The binder covered a largely helical surface of a thioredoxin family protein from a Dehalococcoidia bacterium, where proline, valine, methionine and tyrosine side chains formed a hydrophobic patch with polar and charged edges. All structures and outcomes here are computational predictions rather than measurements, so experiments might show different effects on binding.

The target sequence was: MEMTEERFLKGMTPTEHVGRMKVNRGRFVEVMSAVEIPQEDREYFADLTSPLRVAVVTEDWCGDHVSTVPVLYRLAVESGKLDVRVFMRDESWDLADAFLPPHRRDTVPVFAFFTGGDMRWIAVFIETSRGLVPVLDGMDDAIRDSLAHLPDIRADVNDMSQETRTALRRERGLYRVNHAAEWGRVISGDFRDVVADGLSRGPNSPPAEAGTEWPVPVA

The starting design, a 63-residue minibinder, was: MTEEEIKLFKKFLKEILKNWDKYSELERELFLRAYKDAKKNDSFKEFKATVYLLYLDMKASNR

Co-folded model of the target and the binder:
């Protein structure tokens, strides 16, 4: 199924999205202010001959949403070349199914990039930068170590007390804000790279893919 | 902020103020409260983000 212009235009603008956030809004806003967009990435997008359209399928509770979507918003405002619309995954399963392989249909955030005039799908960025996965693992280790005084800090989340879950959520949020500049540079570069790859492909080629990967299920 | 970031931010702020009457009452209140809170708390992180969002909204809304 292809994304139509009509479907795209029904998505939330970034201002509408942030205005409706029920969770993580404060951290999202702090990350957006703290990210640093490299000049070469800003210029790459600003120099595009025509704006791109970006559909974001996401949910506000996701940590990767907090770290990645603000980078896209900063690129959009600073370049003037990205028209962004946001769709909540739980209300947009048709888009999740269109942009993701079946075994990953519940993954958020997902960024689908299109040429503006004809809505040609050129690229998809899934979840977060692949290079940040070990960094995110290190974050969780560091946070659990700093909270070692909580006896259930290493239990499954569903088995944690509310006190421990609250502490973990607070520390994850602070960590993401404190690393937003460095992580934002990585994410910005990966957005640029996947778009450049997608635009370099022929019009009948599948979209370029970036972000995290999982093994394809055996048929 | 880099020199280029400051230049862009001033541009965005100028455009928001130039188009002030085109924003809704709620959007104008958001701007004013974010500015007031930023001065009170000596922290401009939320005001900076508010400026980015209102500028982006102006461009997306075809105002």
């Amino acid at each position: 199924m292809e994304m139509t212009e009509e479907r795209f235009l029904k998505g939330m603008t970034p201002t509408e999205h942030v205005g409706r956030m029920k969770v993580n809004r404060g951290r999202f806003v702090e990350v957006m202010s703290a990210v640093e967009i490299p000049q070469e990435d800003r210029e790459y997008f600003a120099d595009l001959t025509s704006p791109l359209r970006v559909a974001v399928v996401t949910e506000d509770w996701c940590g990767d949403h907090v770290s990645t979507v603000p980078v896209l918003y900063r690129l959009a405002v600073e370049s003037g070349k990205l028209d962004v619309r946001v769709f909540m995954r739980d209300e947009s399963w048709d888009l999740a199914d269109a942009f993701l392989p079946p075994h990953r249909r519940d993954t958020v955030p997902v960024f689908a990039f299109f040429t503006g005039g004809d809505m040609r799908w050129i690229a998809v960025f899934i979840e977060t930068s692949r290079g940040l996965v070990p960094v995110l693992d290190g974050m969780d280790d560091a946070i659990r170590d700093s909270l070692a005084h909580l006896p259930d800090i290493r239990a499954d989340v569903n088995d944690m007390s509310q006190e421990t879950r609250t502490a973990l959520r607070r520390e994850r949020g602070l960590y993401r804000v404190n690393h937003a500049a460095e992580w934002g540079r990585v994410i910005s570069g990966d957005f640029r790279d996947v778009v450049a790859d997608g635009l370099s492909r022929g019009p009948n080629s599948p979209p370029a893919e970036a972000g995290t990967e999982w093994p394809v299920p055996v048929a | 902020m880099t020199e280029e970031e400051i230049k862009l931010f001033k541009k965005f702020l100028k455009e928001i103020l130039k188009n002030w009457d085109k924003y809704s009452e709620l959007e104008r209140e958001l701007f004013l409260r974010a500015y007031k809170d930023a001065k009170k708390n000596d922290s401009f992180k939320e005001f900076k983000a508010t400026v980015y969002l209102l500028y982006l909204d102006m461009k997306a809304s075809n105002r």

Its third helix lay across the patch, while its first helix reached the target's R42, R74, V77 and E78. Each mutant was compared with the parent sequence, meaning the best design up to that point. Throughout, changed residues belong to the binder and their contact partners to the target.

The first mutant combined L53I and A60K in helix 3. L53 had nestled among the target's P14, V18, M32 and Y73, with a backbone hydrogen bond to T15, whereas A60 had no stable partner. The mutant ranked lower, and the model could not place it reliably. Isoleucine branches near the backbone and may have fitted less well, although the lysine could also have contributed.

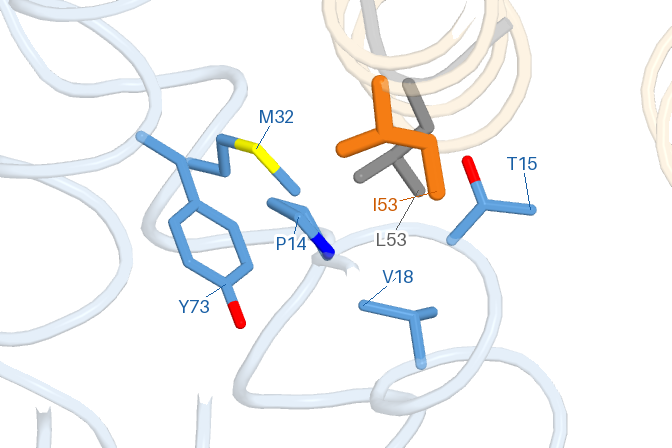
L53I is shown with the old side chain in gray, the new one in orange, and target residues P14, T15, V18, M32 and Y73 in blue. Each close-up shows one of several predicted models, with close polar atoms joined by dashes; the text follows the consensus of the predictions, so the two can differ.

E4D, F12W and L56Y came next. In helix 1, E4 had grazed R42 and F12 had rested on V77 and E78; in helix 3, L56 had contacted P14, A76 and V77. The calculation strongly disfavored the set. No dependable pose emerged, possibly because two enlarged side chains crowded V77.

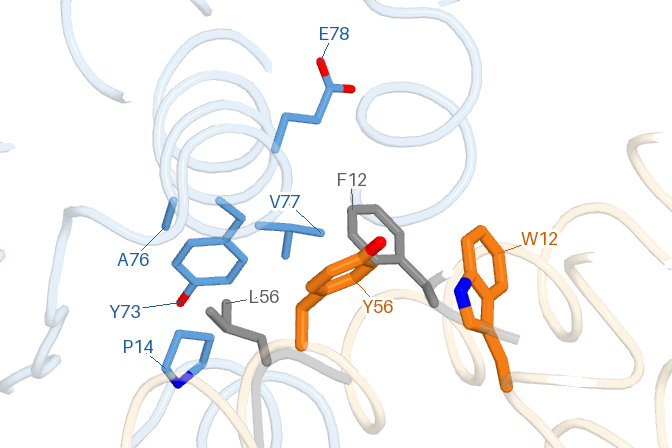
L56Y and F12W near target P14, A76, V77 and E78.

E4L and D57Q replaced two peripheral acids, one brushing R42 and the other T13 and T15. This pair came out behind in the prediction. L4 leaned on R42, and Q57 touched both threonines and hydrogen-bonded to T13. The binder's Y52 gained M32 while its Y55 lost V77, but these contacts did not explain the decline.

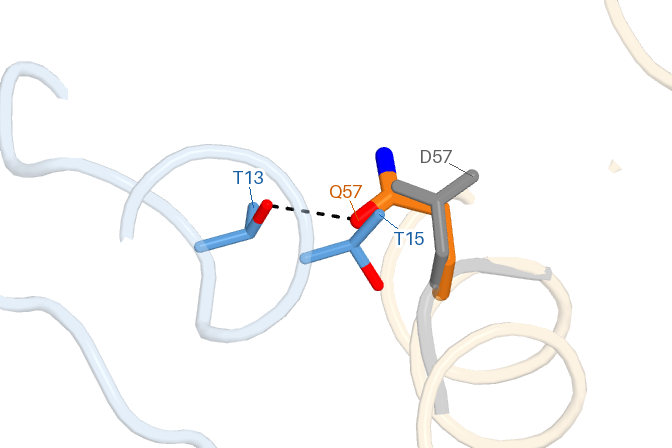
D57Q beside target T13 and T15.

K48L was paired with L56I. K48 had hydrogen-bonded to the backbone of S33, close to the like charge of R74, and L56 had lain against P14, A76 and V77. By the model, this mutant was far less likely to bind, and its position was uncertain. Losing the hydrogen bond or reshaping residue 56 may have outweighed any relief of repulsion.

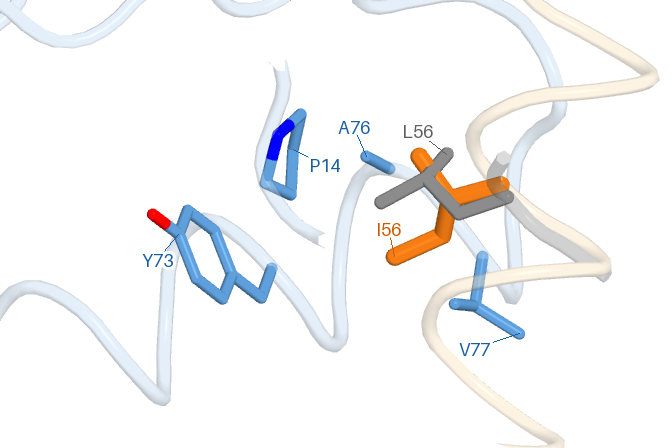
L56I near target P14, A76 and V77.

E4L, Y52S and D57F altered the two peripheral acids along with a tyrosine that had covered R74 and V77. The combination was predicted to be harmless but no better, so it was not kept. The binder adopted a different pose, with L4 and S52 disengaged and F57 against P14, T15, M32 and V77. One aromatic contact may have compensated for another.

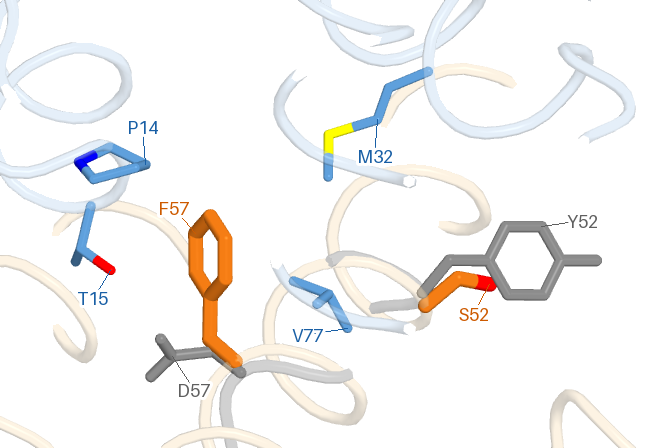
D57F and Y52S with target P14, T15, M32 and V77, the old binder overlaid on the new pose.

K45H, L53F and L54H all fell in helix 3. K45 had contacted S33 and formed a backbone hydrogen bond with it, L53 had occupied the hydrophobic patch, and L54 had skimmed T15. The mutant ranked far lower and lacked a credible pose. Phenylalanine may have been too bulky, though either histidine could have shared the blame.

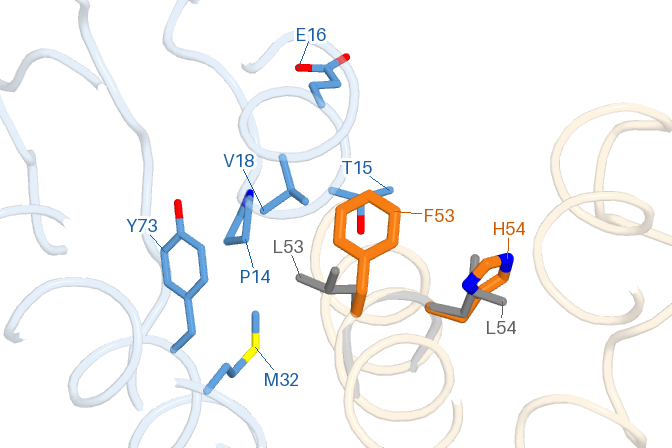
L53F and L54H, overlaid on the parent pose, near target P14, T15, M32 and Y73.

L53F was also tried with E5I, which removed a glutamate that formed a salt bridge with R74 but sat near the acidic E78. These changes were predicted to be harmful. Placement was again unreliable, consistent with a poor fit for the ring, the loss of the bridge, or both.

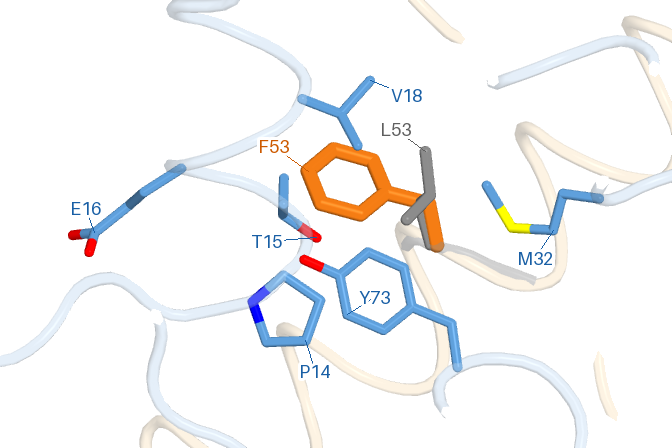
L53F, overlaid on the parent pose, near target P14, V18, M32 and Y73.

E5I, K45L and E46D changed the residues that had met R74, S33 and V29, respectively. The calculation disfavored them. In a shifted pose, L45 lay on V29 and E30, and D46 formed a salt bridge with R25. However, I5 made no lasting contact, the binder's L8 left R42 and E78, and its K48 lost the hydrogen bond to S33. The gains apparently did not cover these losses.

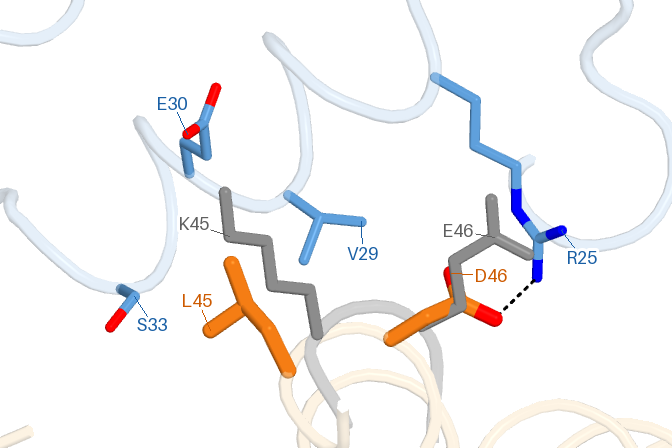
K45L and E46D with target R25, V29, E30 and S33, the old binder overlaid on the new pose.

K45Q and D57E made modest substitutions at the S33 contact and beside T13 and T15. The mutant was less likely to bind, by the model. Q45 preserved the lysine's contacts and E57 hydrogen-bonded to T13, but the binder's E5 now approached the target's E36, a repulsion that may have counted against it.

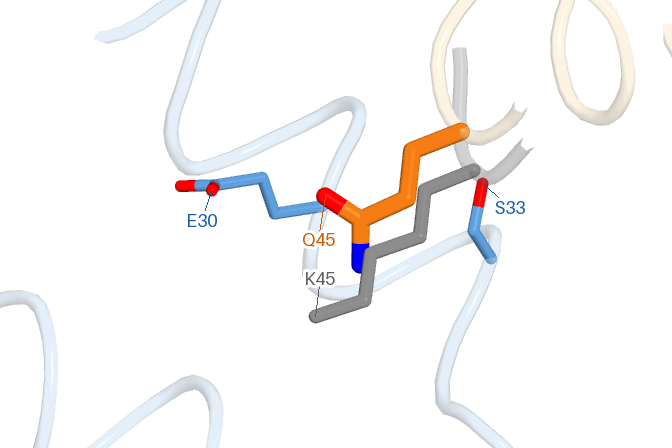
K45Q beside target E30 and S33.

K45P, E46M and Y52L replaced the helix 3 residues touching S33, V29, and the R74 and V77 pair. They came out behind in the prediction, without a well-defined complex. Proline lacks a backbone amide hydrogen and might have disturbed the helix, but its effect was not isolated.

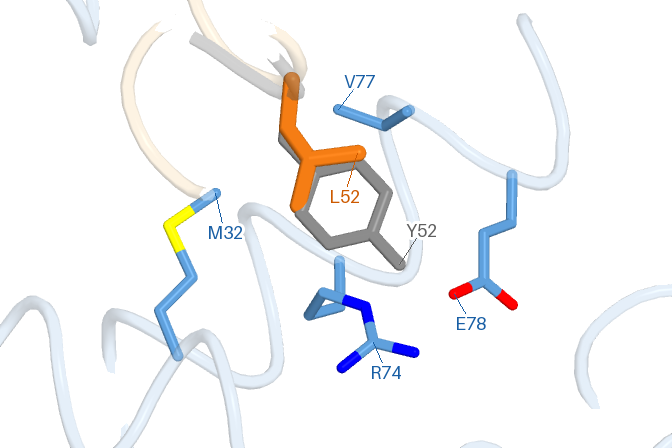
Y52L near target M32, R74 and V77.

K45D, Y52F and L53H reversed the charge beside S33, removed the hydroxyl from the ring over R74 and V77, and replaced the leucine against M32 and Y73. The set was predicted to be very harmful. No trustworthy pose was found; burying a polar histidine in the patch was one plausible cost.

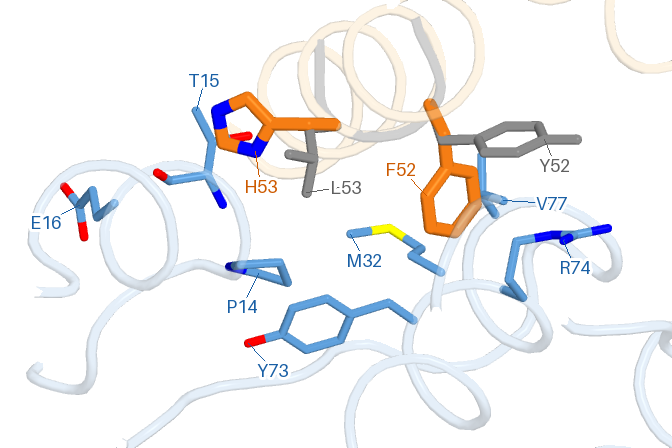
L53H and Y52F, overlaid on the parent pose, near target M32, Y73, R74 and V77.

Y52F was then combined with L53K, changing the same neighbors over V77 and the hydrophobic patch. This mutant ranked much lower and could not be positioned with confidence. A buried lysine would be expensive to strip of water, although Y52F was never tested alone.

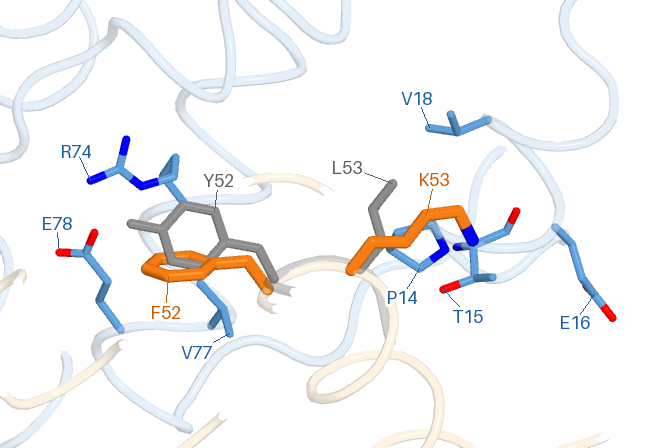
L53K and Y52F, overlaid on the parent pose, near target P14, V18, R74 and V77.

F12Y added a hydroxyl to the ring on V77 and E78, while E46P replaced the glutamate on V29. The calculation disfavored the pair and left the binding mode unresolved. A proline within helix 3 was again a reasonable suspect.

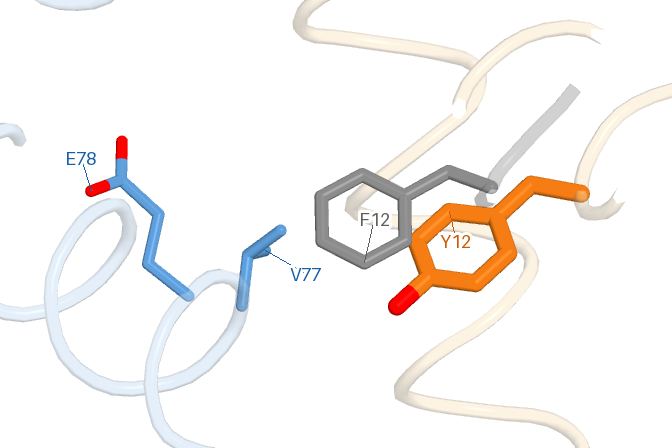
F12Y beside target V77 and E78.

K45F, L53M and L56K changed the S33 contact and both leucines flanking P14. The mutant came out far behind in the prediction, with no convincing pose. A charge near A76 and V77, or a more flexible side chain at 53, could have weakened the hydrophobic packing.

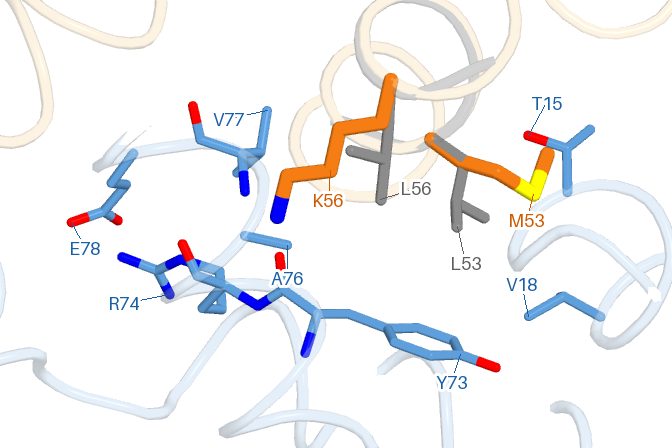
L53M and L56K, overlaid on the parent pose, near target V18, Y73, A76 and V77.

R33W and L56H changed a helix 2 arginine with no stable partner and the leucine on P14, A76 and V77. By the model, this mutant was far more likely to bind, and it became the parent sequence. The pose shifted, with W33 against R25, G26 and V29 and H56 touching only V77. Helix 1 lost its contacts with R42, R74 and E78, while in helix 2 E27 hydrogen-bonded to T15 and L30 met T15 and V18. Since glycine has no side chain, G26 probably left room for the broad indole ring, though the two changes were not separated.

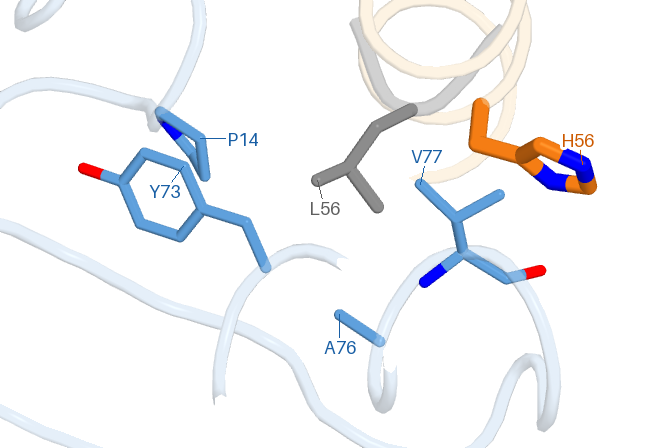
L56H near target P14, Y73, A76 and V77.

F12Y, L26V and A60Q were made on this background, in which F12 and A60 had no steady contacts and L26, in helix 2, lay on R20. Together they were predicted to be helpful and were carried forward. Y12 stayed clear of the target, V26 touched both G19 and R20, and Q60 reached D83 and hydrogen-bonded to the backbone of L82. Either the compact valine or the new polar contact might have accounted for the gain.

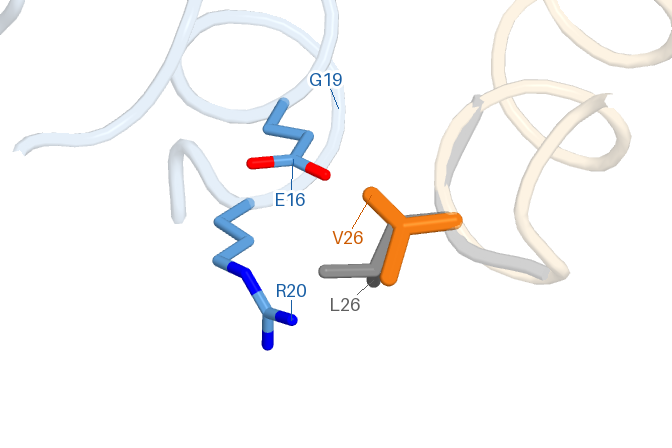
L26V beside target E16, G19 and R20.

I6K altered a helix 1 residue away from the interface, and W33R restored arginine in place of the ring on R25, G26 and V29. The mutant ranked lower. K6 touched nothing on the target, whereas R33 sat against the like-charged R25, and the binder's E29 lost its salt bridge to that residue. This pointed to the value of tryptophan, although an effect of I6K was not excluded.

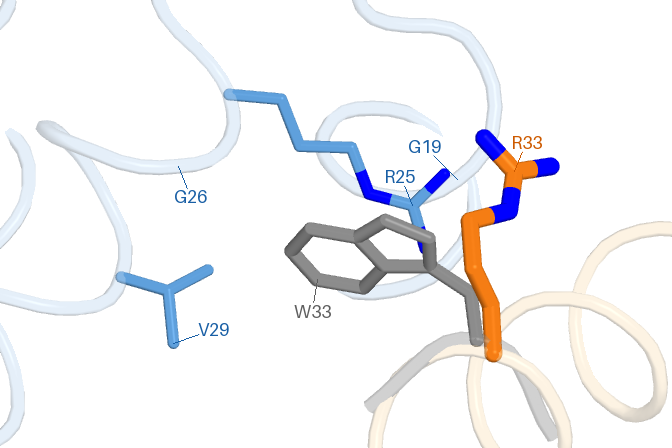
W33R near target R25, G26 and V29.

L30I and D57K changed two residues converging on T15. L30 had also contacted V18 and G19, while D57 had lain against P14 and hydrogen-bonded to T15, including its backbone. The calculation strongly disfavored the pair and gave no reliable pose. Lysine could not accept hydrogen bonds as aspartate did, and isoleucine may have packed differently.

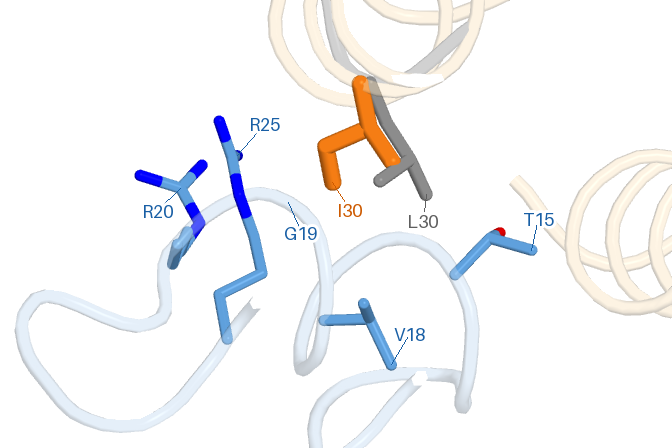
L30I, overlaid on the parent pose, near target T15, V18 and G19.

The best design overall therefore carried F12Y, L26V, R33W, L56H and A60Q. It ranked far higher than the starting design, with a confidently predicted interface.

Its sequence was: MTEEEIKLFKKYLKEILKNWDKYSEVERELFLWAYKDAKKNDSFKEFKATVYLLYHDMKQSNR

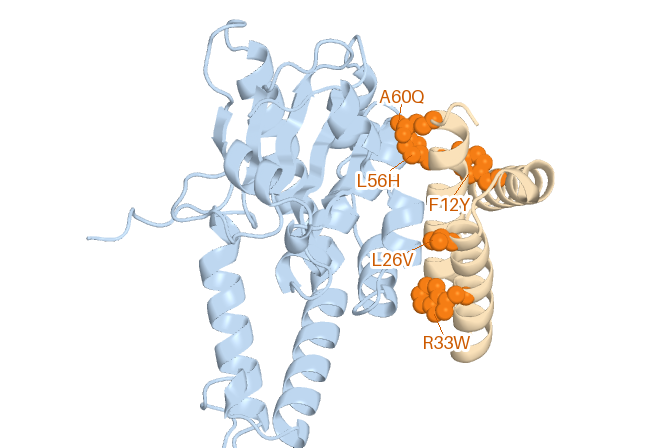
The final complex, with the target in pale blue, the binder in pale orange and side chains differing from the start as orange spheres.

Overall, the predictions favored a binder that gripped this surface with helices 2 and 3. Hydrophobic side chains carried the center: L53 against the target's P14, T15, M32 and Y73, L30 against T15, V18 and G19, and a large aromatic W33 over R25, G26 and V29. V26 lay beside G19, and H56 touched V77. Around them, the preferred design offered acidic partners, E27 and D57 for T15 and E29 for R25, with Q60 reaching the backbone of L82. The calculations argued against replacing L53, putting proline in helix 3, or placing a positive charge at binder positions 33, 56 or 57, although each of these cautions rested on mutants with more than one change.